Side-chain preferences of a nanobody modelled against dihydrofolate reductase

The target was a dihydrofolate reductase sequence from the Terrabacteria group, possibly a single domain of the protein. Its site combined hydrophobic strand and helix surfaces with neighbouring loops and several acidic residues.

Target sequence: MTINFLGICQNDLKHVKSLTTHNTLVMGRATFDSIGKPLPNRRNVVLTRNKAFHHEGVDVIHSIDEIFELPGHVFIFGGQTLFEALIDQVDDM

Starting nanobody sequence: QLQLVESGGGLVQAGGSMRLSCAASRNTDIFIMGWHRQAPGKQRELVAKILQEVTKYADSVKGRFTISRDNTKNTVYLQMNSLKVEDTAVYYCAALDFVTRQSYWGQGTQVTVSS

Backbone model:
């Protein structure tokens, strides 16, 4: 399993589409709402605590640990809520 | 392989300011970077950590300390303001690869705050 972060200068949707085609894109709920629909030709994963959330073309996860179980090449698009969950997931070093 | 080198520690008067630097041997974008400290006779404690643009702080330093980074220099900073005698400690830079769970530590820099 390979994980990459999409940096802030990669907010251009065309660039995100190019990097993540045929792979897995992970984002928080607010980021998904901002783009409005799943990007085609890749697995779209949304992290949310809302167990009732559903959207066609979207796989939903409810904990950060589920990211590490995703197969293949995983791109983490953000935003701030997702990075806050990641930074909190890891115990003190 | 990641190497971390702290600098900027020393002696400072209470109420003063000091900036610590942590130079990394390569880009740190995929790491959770942090500062920890260990005062004599106490356990090492987290001071601040940063992932991308998200920062977290220990309650004891909120409003006084700021973690930041300059990706062009592979360097993480800790700006310490309104220093108190209880901030006296050895300060360590740390990096955590949250995928592999591998951690990397510097050798530490002494900060001494005198009244």
């Amino acid at each position: 399993m390979t994980i990459n972060f999409l940096g802030i200068c990669q907010n251009d949707l065309k660039h995100v589409k190019s990097l993540t085609t045929h792979n897995t894109l992970v984002m928080g709920r607010a980021t998904f709402d901002s783009i409005g629909k799943p990007l085609p030709n890749r697995r779209n994963v949304v992290l949310t605590r809302n167990k009732a959330f559903h959207h066609e073309g979207v796989d939903v996860i409810h904990s950060i640990d589920e990211i590490f179980e995703l197969p293949g090449h995983v791109f983490i698009f953000g935003g701030q809520t997702l990075f806050e969950a990641l930074i909190d997931q890891v115990d003190d070093m | 392989q990641l190497q971390l080198v702290e600098s900027g520690g020393g002696l400072v008067q209470a109420g003063g300011s000091m900036r610590l630097s942590c130079a990394a041997s390569r880009n740190t974008d995929i790491f959770i970077m942090g500062w920890h400290r260990q005062a004599p006779g106490k356990q090492r404690e987290l001071v601040a950590k940063i992932l991308q643009e998200v920062t977290k702080y220990a309650d004891s330093v909120k409003g006084r300390f700021t973690i930041s980074r300059d990706n062009t220099k592979n360097t993480v900073y800790l700006q310490m303001n309104s220093l108190k005698v209880e901030d006296t400690a050895v300060y360590y830079c740390a990096a955590l690869d949250f995928v592999t769970r591998q951690s990397y530590w510097g050798q530490g820099t002494q900060v001494t705050v005198s009244s």

All structures were computed rather than measured, so every effect on binding should be read as a prediction. Residues were numbered sequentially along each chain, without an antibody numbering scheme. Each candidate was made from, and compared with, the best design up to that point, called the baseline.

The first candidate carried tyrosine in place of both Leu51 and Leu96, and its predicted affinity was essentially unchanged. In CDR2, Tyr51 kept the leucine's contacts with target Phe5, Leu86 and Ile87 and added Phe83, while in CDR3, Tyr96 still lay against target Val90 and Met93. Binder Lys56 lost its salt bridge to target Asp88, perhaps offsetting the added packing. The starting design remained the baseline.

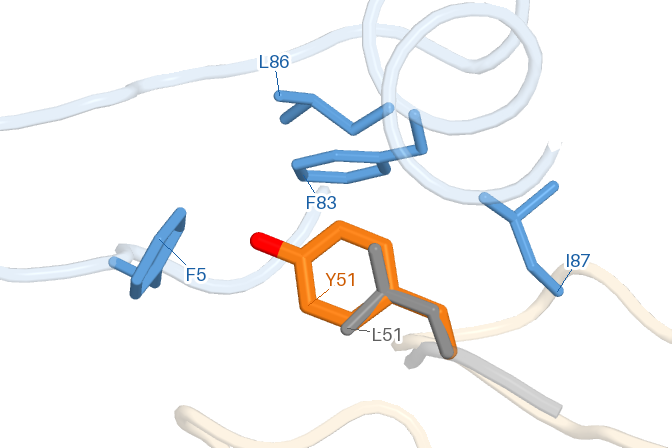
Tyrosine (orange) in place of Leu51 (gray), with target Phe5, Phe83, Leu86 and Ile87 in blue. The close-ups each come from a single predicted structure, whose polar contacts are dashed; only those that persist from model to model count as bonds in the text.

With tryptophan in place of Leu51, leucine in place of Ala94 and arginine in place of Phe98, predicted binding was far weaker. No reliable pose emerged. Phe98 in CDR3 had rested on target Phe5, Phe68 and Leu86, a nonpolar patch that would plausibly resist a charge, although the edits could not be separated.

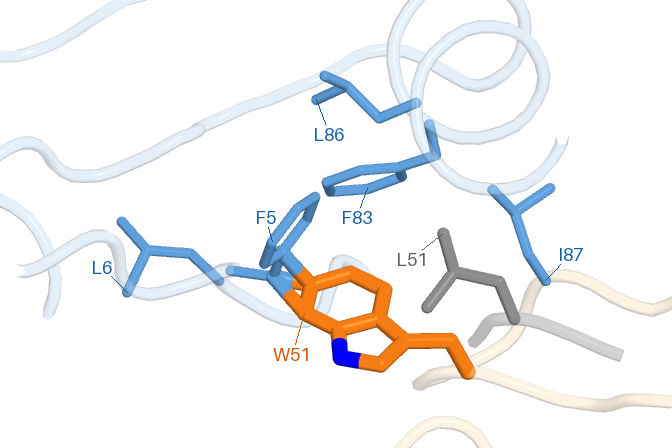
Tryptophan in place of Leu51, near target Phe5, Phe83, Leu86 and Ile87.

Lysine in place of Gln52 made no appreciable difference in silico and was not kept. Both side chains met target Phe5 and Phe83, and the new charge found no partner.

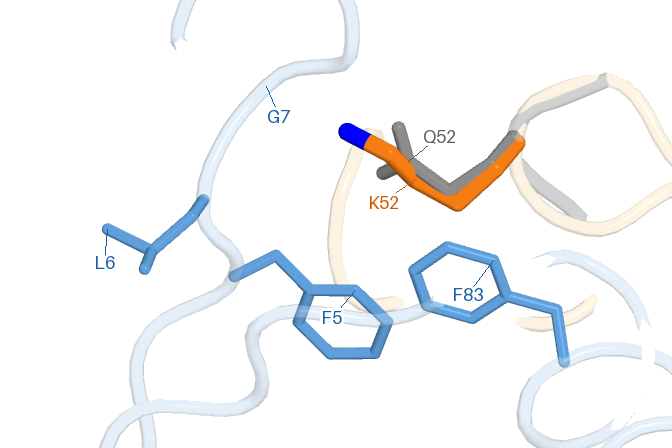
Lysine in place of Gln52, beside target Phe5, Leu6, Gly7 and Phe83.

A candidate with histidine in place of Glu53, threonine in place of Leu96 and arginine in place of Val99 was predicted to bind about as well as the baseline, which stood. Arg99 made firmer contact with target Ile3, but position 53 let go of target Ile8 and position 96 of target Met93. The Lys56 salt bridge also disappeared, yet these losses carried no evident net cost.

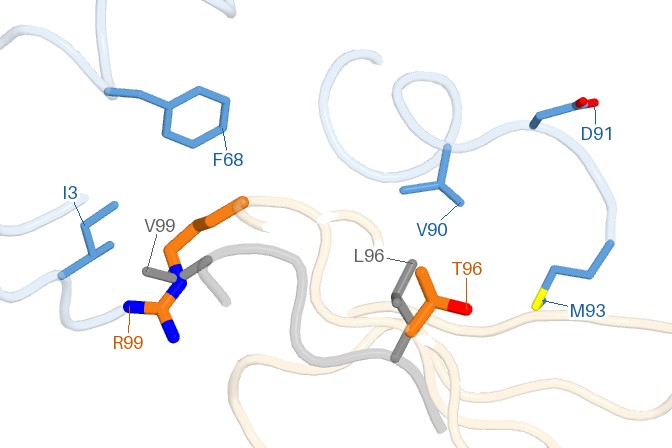
Threonine in place of Leu96 and arginine in place of Val99, with target Ile3, Phe68, Val90 and Met93.

Valine in place of Leu51, tyrosine in place of Glu53 and tryptophan in place of Phe98 left predicted affinity level. Val51 exchanged target Leu86 for Phe83, Tyr53 reached target Phe83 and hydrogen-bonded to the Gln80 backbone, and Trp98 spread onto target Ile3, Ile67 and Val90. The broader contact brought no net advantage, and the edits were dropped.

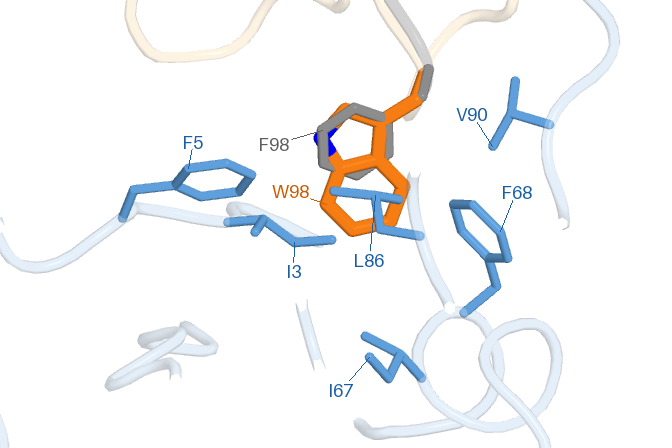
Tryptophan in place of Phe98, among target Ile3, Phe5, Ile67, Phe68, Leu86 and Val90.

The next candidate, with arginine in place of Val54, leucine in place of Phe98 and glycine in place of Val99, underperformed in silico. Its placement on the target was uncertain. Val54 had sat against target Gln80, Phe83, Glu84 and Ile87, where a long, charged side chain may have fitted poorly.

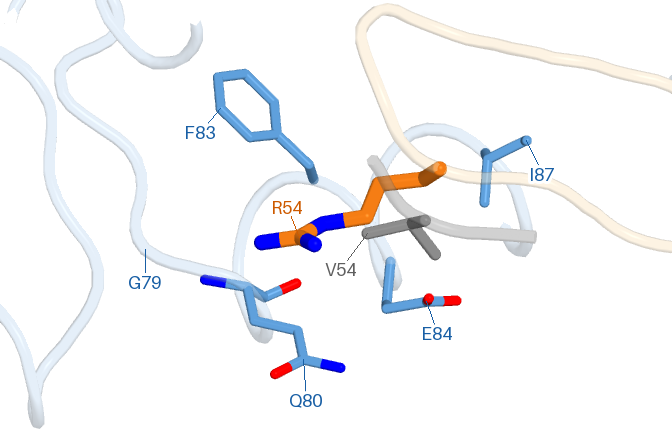
Arginine in place of Val54, near target Gln80, Phe83, Glu84 and Ile87.

Tryptophan in place of Ala94 left predicted binding much the same and was not retained. The alanine had only grazed target Met93, whereas the indole rested on target Val90. Salt bridges formed from binder Lys49 and Arg101 to target Asp91 and Asp65, respectively, while that of binder Lys56 was lost.

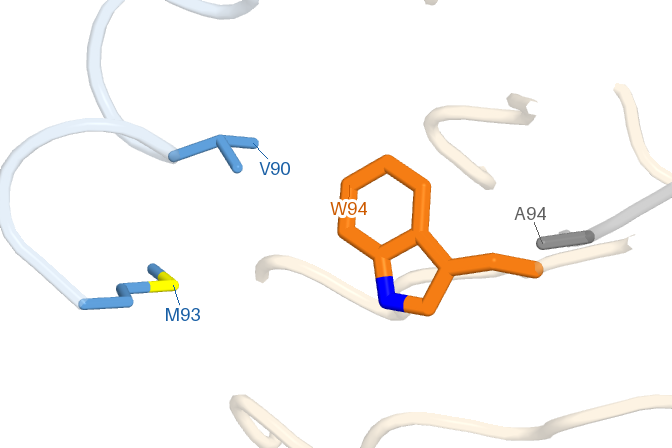
Tryptophan in place of Ala94, with target Val90 and Met93.

With methionine in place of Gln52 and arginine in place of both Lys56 and Ser103, predicted affinity increased. Met52 and Arg56 preserved their predecessors' contacts. In CDR3, Ser103 had made no lasting contact, but Arg103 hydrogen-bonded to the backbone of target Asp92 and lay against Met93. Its reach toward this acidic loop was a plausible, though not isolated, source of the gain. All three edits entered the baseline.

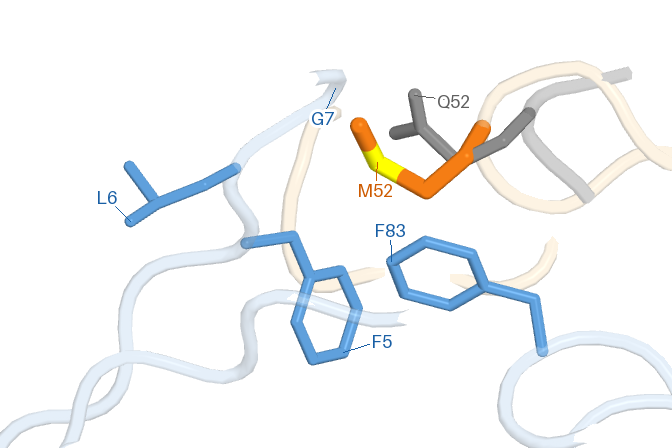
Methionine in place of Gln52, beside target Phe5, Leu6, Gly7 and Phe83.

Phenylalanine in place of Ile50 performed on a par with the new baseline in silico and was set aside. Either residue merely brushed target Ile87, so the ring added little to the interface.

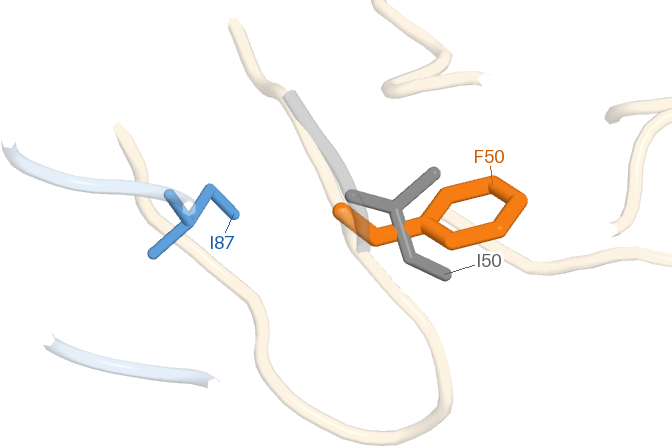
Phenylalanine in place of Ile50, with target Ile87.

Proline in place of Met52, together with tryptophan in place of Glu53, gave stronger predicted binding. Pro52 kept target Phe5 and Phe83 and added Leu6 and Gly7. Glu53 had no stable partner in this baseline, whereas Trp53 covered target Ile8, Gly79, Gln80 and Phe83. In CDR1, Asp29 gained a backbone-to-backbone hydrogen bond with target Phe5. Proline may have stiffened CDR2 while the indole buried more surface, and both edits were carried forward.

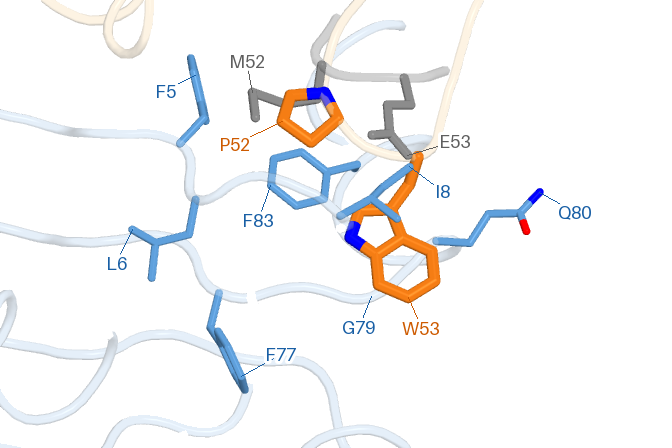
Proline in place of Met52 and tryptophan in place of Glu53, with target Phe5, Leu6, Ile8, Gly79, Gln80 and Phe83.

For the candidate with tyrosine in place of Phe31 and methionine in place of Pro52, predicted affinity decreased. Position 31 lost its marginal contact with target Phe5, Met52 did not engage target Leu6 or Gly7, and the backbone bond from binder Asp29 vanished. This supported a role for proline, although Tyr31 could have contributed to the decline.

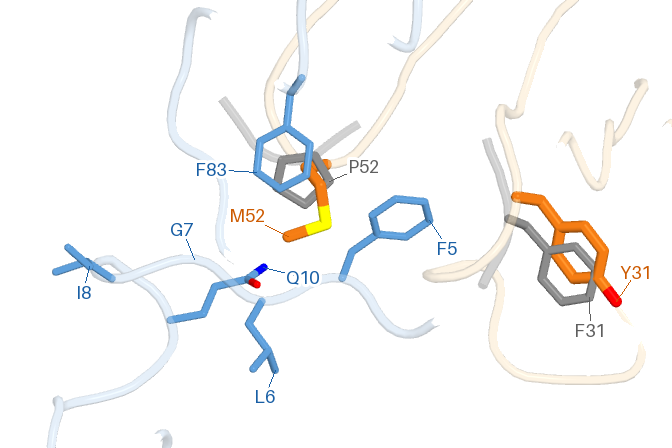
Methionine in place of Pro52 and tyrosine in place of Phe31, near target Phe5, Leu6, Gly7 and Phe83.

Valine in place of Ile30, glutamine in place of Phe31 and tyrosine in place of Leu51 produced a candidate predicted to bind far worse. It could not be positioned with confidence. Because Tyr51 had been tolerated earlier, the cause may have lain in the altered CDR2 around it or in CDR1, where Ile30 had contacted target Asn4.

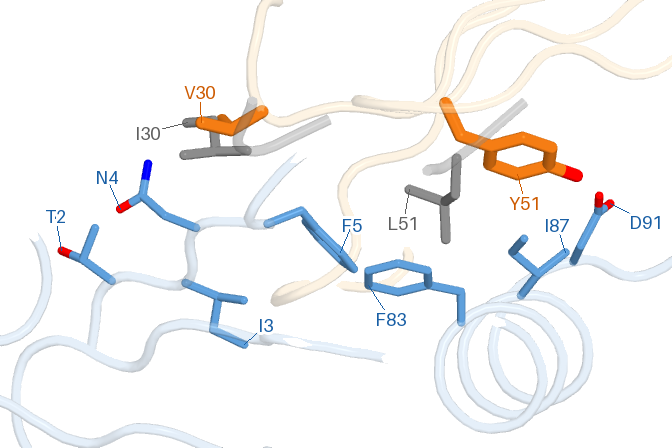
Tyrosine in place of Leu51 and valine in place of Ile30, with target Asn4, Phe5, Phe83 and Ile87.

With methionine in place of Ile30, phenylalanine in place of Lys49 and lysine in place of Arg56, predicted affinity decreased sharply. Phe49 still touched target Ile87 but could supply neither the hydrogen bond to its backbone nor the salt bridge to target Asp92. Lys56 disengaged from target Ile87 and Asp88, and Met30 only skimmed the target strand. Lost charge pairing probably contributed.

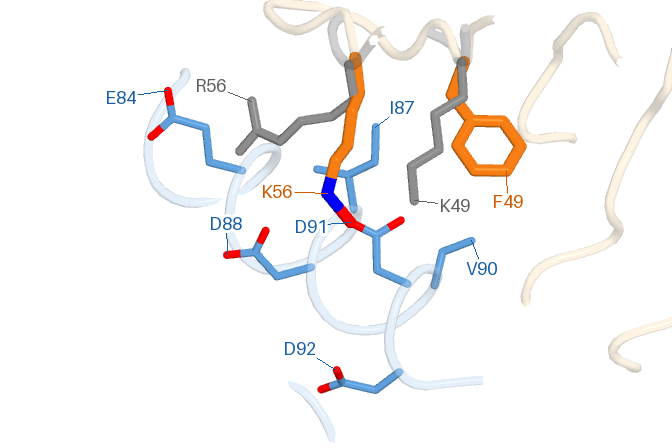
Phenylalanine in place of Lys49 and lysine in place of Arg56, near target Ile87, Asp88, Asp91 and Asp92.

A candidate bearing leucine in place of Pro52, glutamate in place of Phe98 and methionine in place of Val99 greatly underperformed in silico. As with methionine at 52, contact with target Leu6 and Gly7 was lost, along with the backbone bond from binder Asp29. Glu98 left target Phe5 and set a carboxylate against Phe68, Leu86 and Val90, presumably at a desolvation cost. New contacts, including binder Met99 with target Met1, did not compensate.

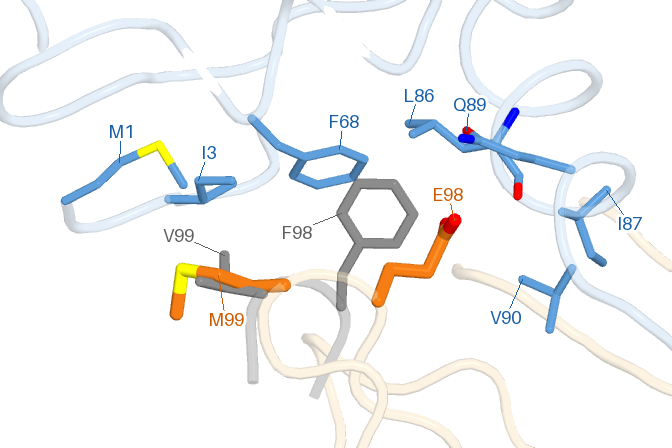
Glutamate in place of Phe98 and methionine in place of Val99, with target Met1, Ile3, Phe68, Leu86 and Val90.

Leucine in place of Ile30 and tyrosine in place of Val54 made predicted binding much weaker. No dependable pose was available to explain this. Val54 had fitted against target Phe83, Glu84 and Ile87, so a ring may have crowded that helix, but the CDR1 edit could not be excluded.

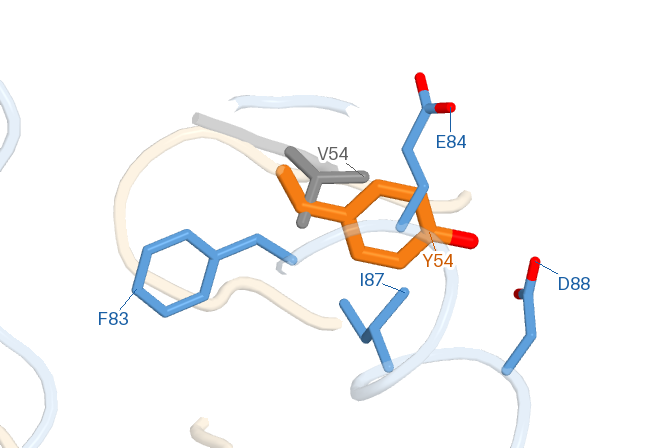
Tyrosine in place of Val54, laid onto the earlier design's pose, with target Phe83, Glu84, Ile87 and Asp88.

Another candidate combined isoleucine in place of Asp29, phenylalanine in place of Leu51 and leucine in place of Val54, and was predicted to bind far worse. Its pose, too, was unresolved. Isoleucine had no polar side chain to offer target Asn4, with which binder Asp29 had hydrogen-bonded, and the larger CDR2 residues may have overfilled the space around target Phe83 and Ile87.

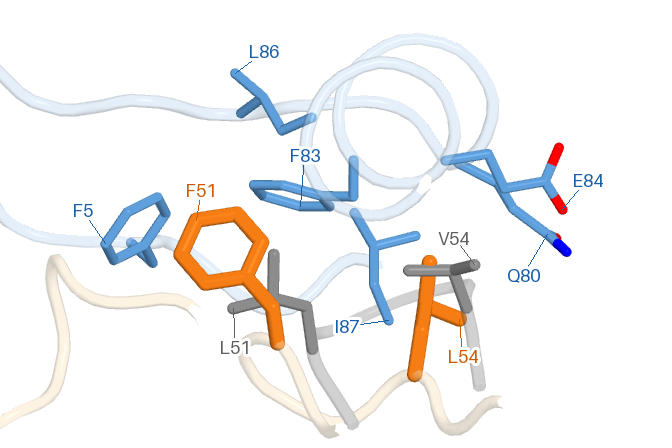
Phenylalanine in place of Leu51 and leucine in place of Val54, near target Phe5, Phe83, Glu84 and Ile87.

With histidine in place of Lys49 and valine in place of Arg103, predicted affinity decreased steeply. His49 touched target Ile87 and Val90 but lacked the lysine's hydrogen bond and salt bridge. Val103 lost the arginine's hold on the backbone of target Asp91 and Met93. The acidic loop thus appeared to favor long, positively charged hydrogen-bond donors.

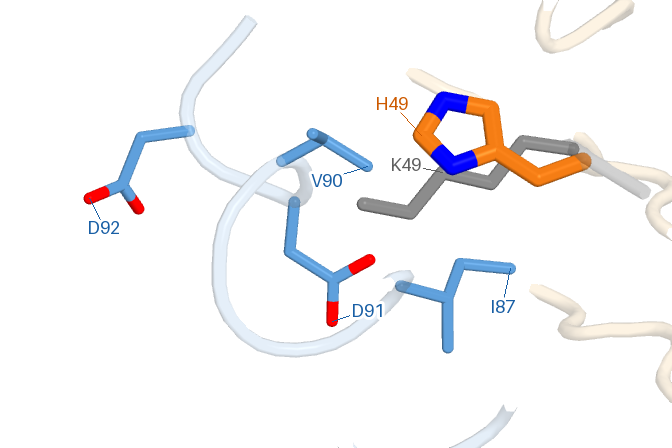
Histidine in place of Lys49, with target Ile87, Val90, Asp91 and Asp92.

Valine in place of Phe98 outperformed the baseline in silico and was kept. The smaller residue retained target Phe5, Phe68 and Val90 while giving up Leu86. Elsewhere, binder Lys49 traded its hydrogen bond to target Ile87 for a backbone hydrogen bond and salt bridge with Asp91, and framework Leu46 shifted from target Asp92 to Met93. The gain belonged to this edit alone, perhaps because less bulk let the interface settle differently.

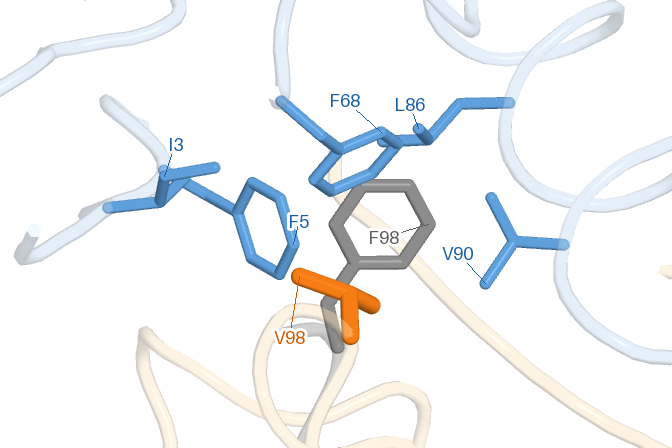
Valine in place of Phe98, among target Ile3, Phe5, Phe68, Leu86 and Val90.

Tyrosine in place of both Pro52 and Trp53, with tryptophan in place of Val54, gave weaker predicted binding. Tyr52 hydrogen-bonded to the backbone of target Gly7 but left Phe5 and Phe83, Tyr53 kept only target Ile8, and Trp54 moved off target Glu84 and Ile87. The aromatic run seemed to match this surface less well, and the baseline stood.

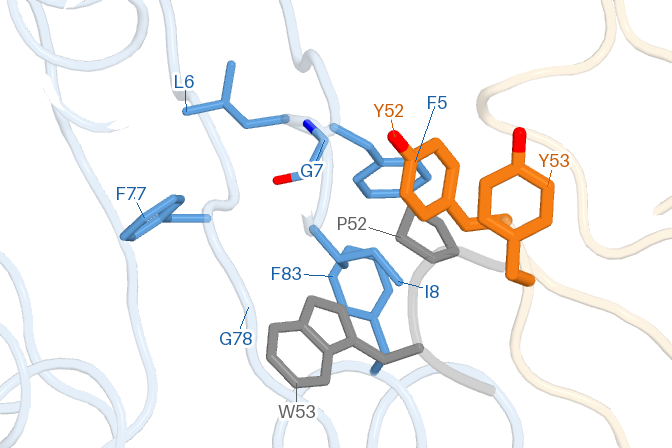
Tyrosine in place of Pro52 and Trp53, with target Phe5, Leu6, Gly7, Ile8 and Phe83.

The best design overall therefore differed from the start by Pro52, Trp53, Arg56, Val98 and Arg103. It was predicted to bind far better than the starting nanobody, with moderate confidence in the modelled interface.

Final nanobody sequence: QLQLVESGGGLVQAGGSMRLSCAASRNTDIFIMGWHRQAPGKQRELVAKILPWVTRYADSVKGRFTISRDNTKNTVYLQMNSLKVEDTAVYYCAALDVVTRQRYWGQGTQVTVSS

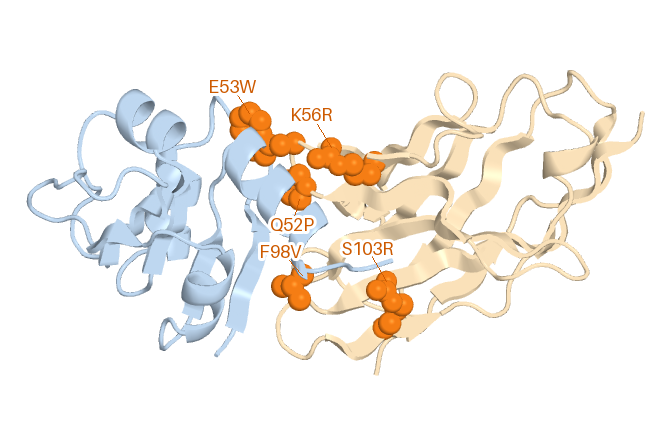
The final complex, with the target in pale blue, the binder in pale orange and the side chains that differ from the start as orange spheres.

The predictions favored a closely fitted hydrophobic centre. In CDR2, this meant aliphatic Leu51 and compact Val54 against target Phe83 and Ile87, rigid Pro52 beside target Phe5, and broad Trp53 across target Ile8 and Gln80. In CDR3, a small nonpolar residue at 98 suited target Phe5, Phe68 and Val90. Around this centre, the models favored long basic side chains at binder positions 49, 56 and 103, facing target Asp88, Asp91 and Asp92, with binder Asp29 and Ile30 retained along the target strand. They argued against a charge at 98, a larger residue at 54, replacement of Pro52 or Ile30, and removal of the positive charge at 49 or 103, although each of these cautions rested on candidates with several edits.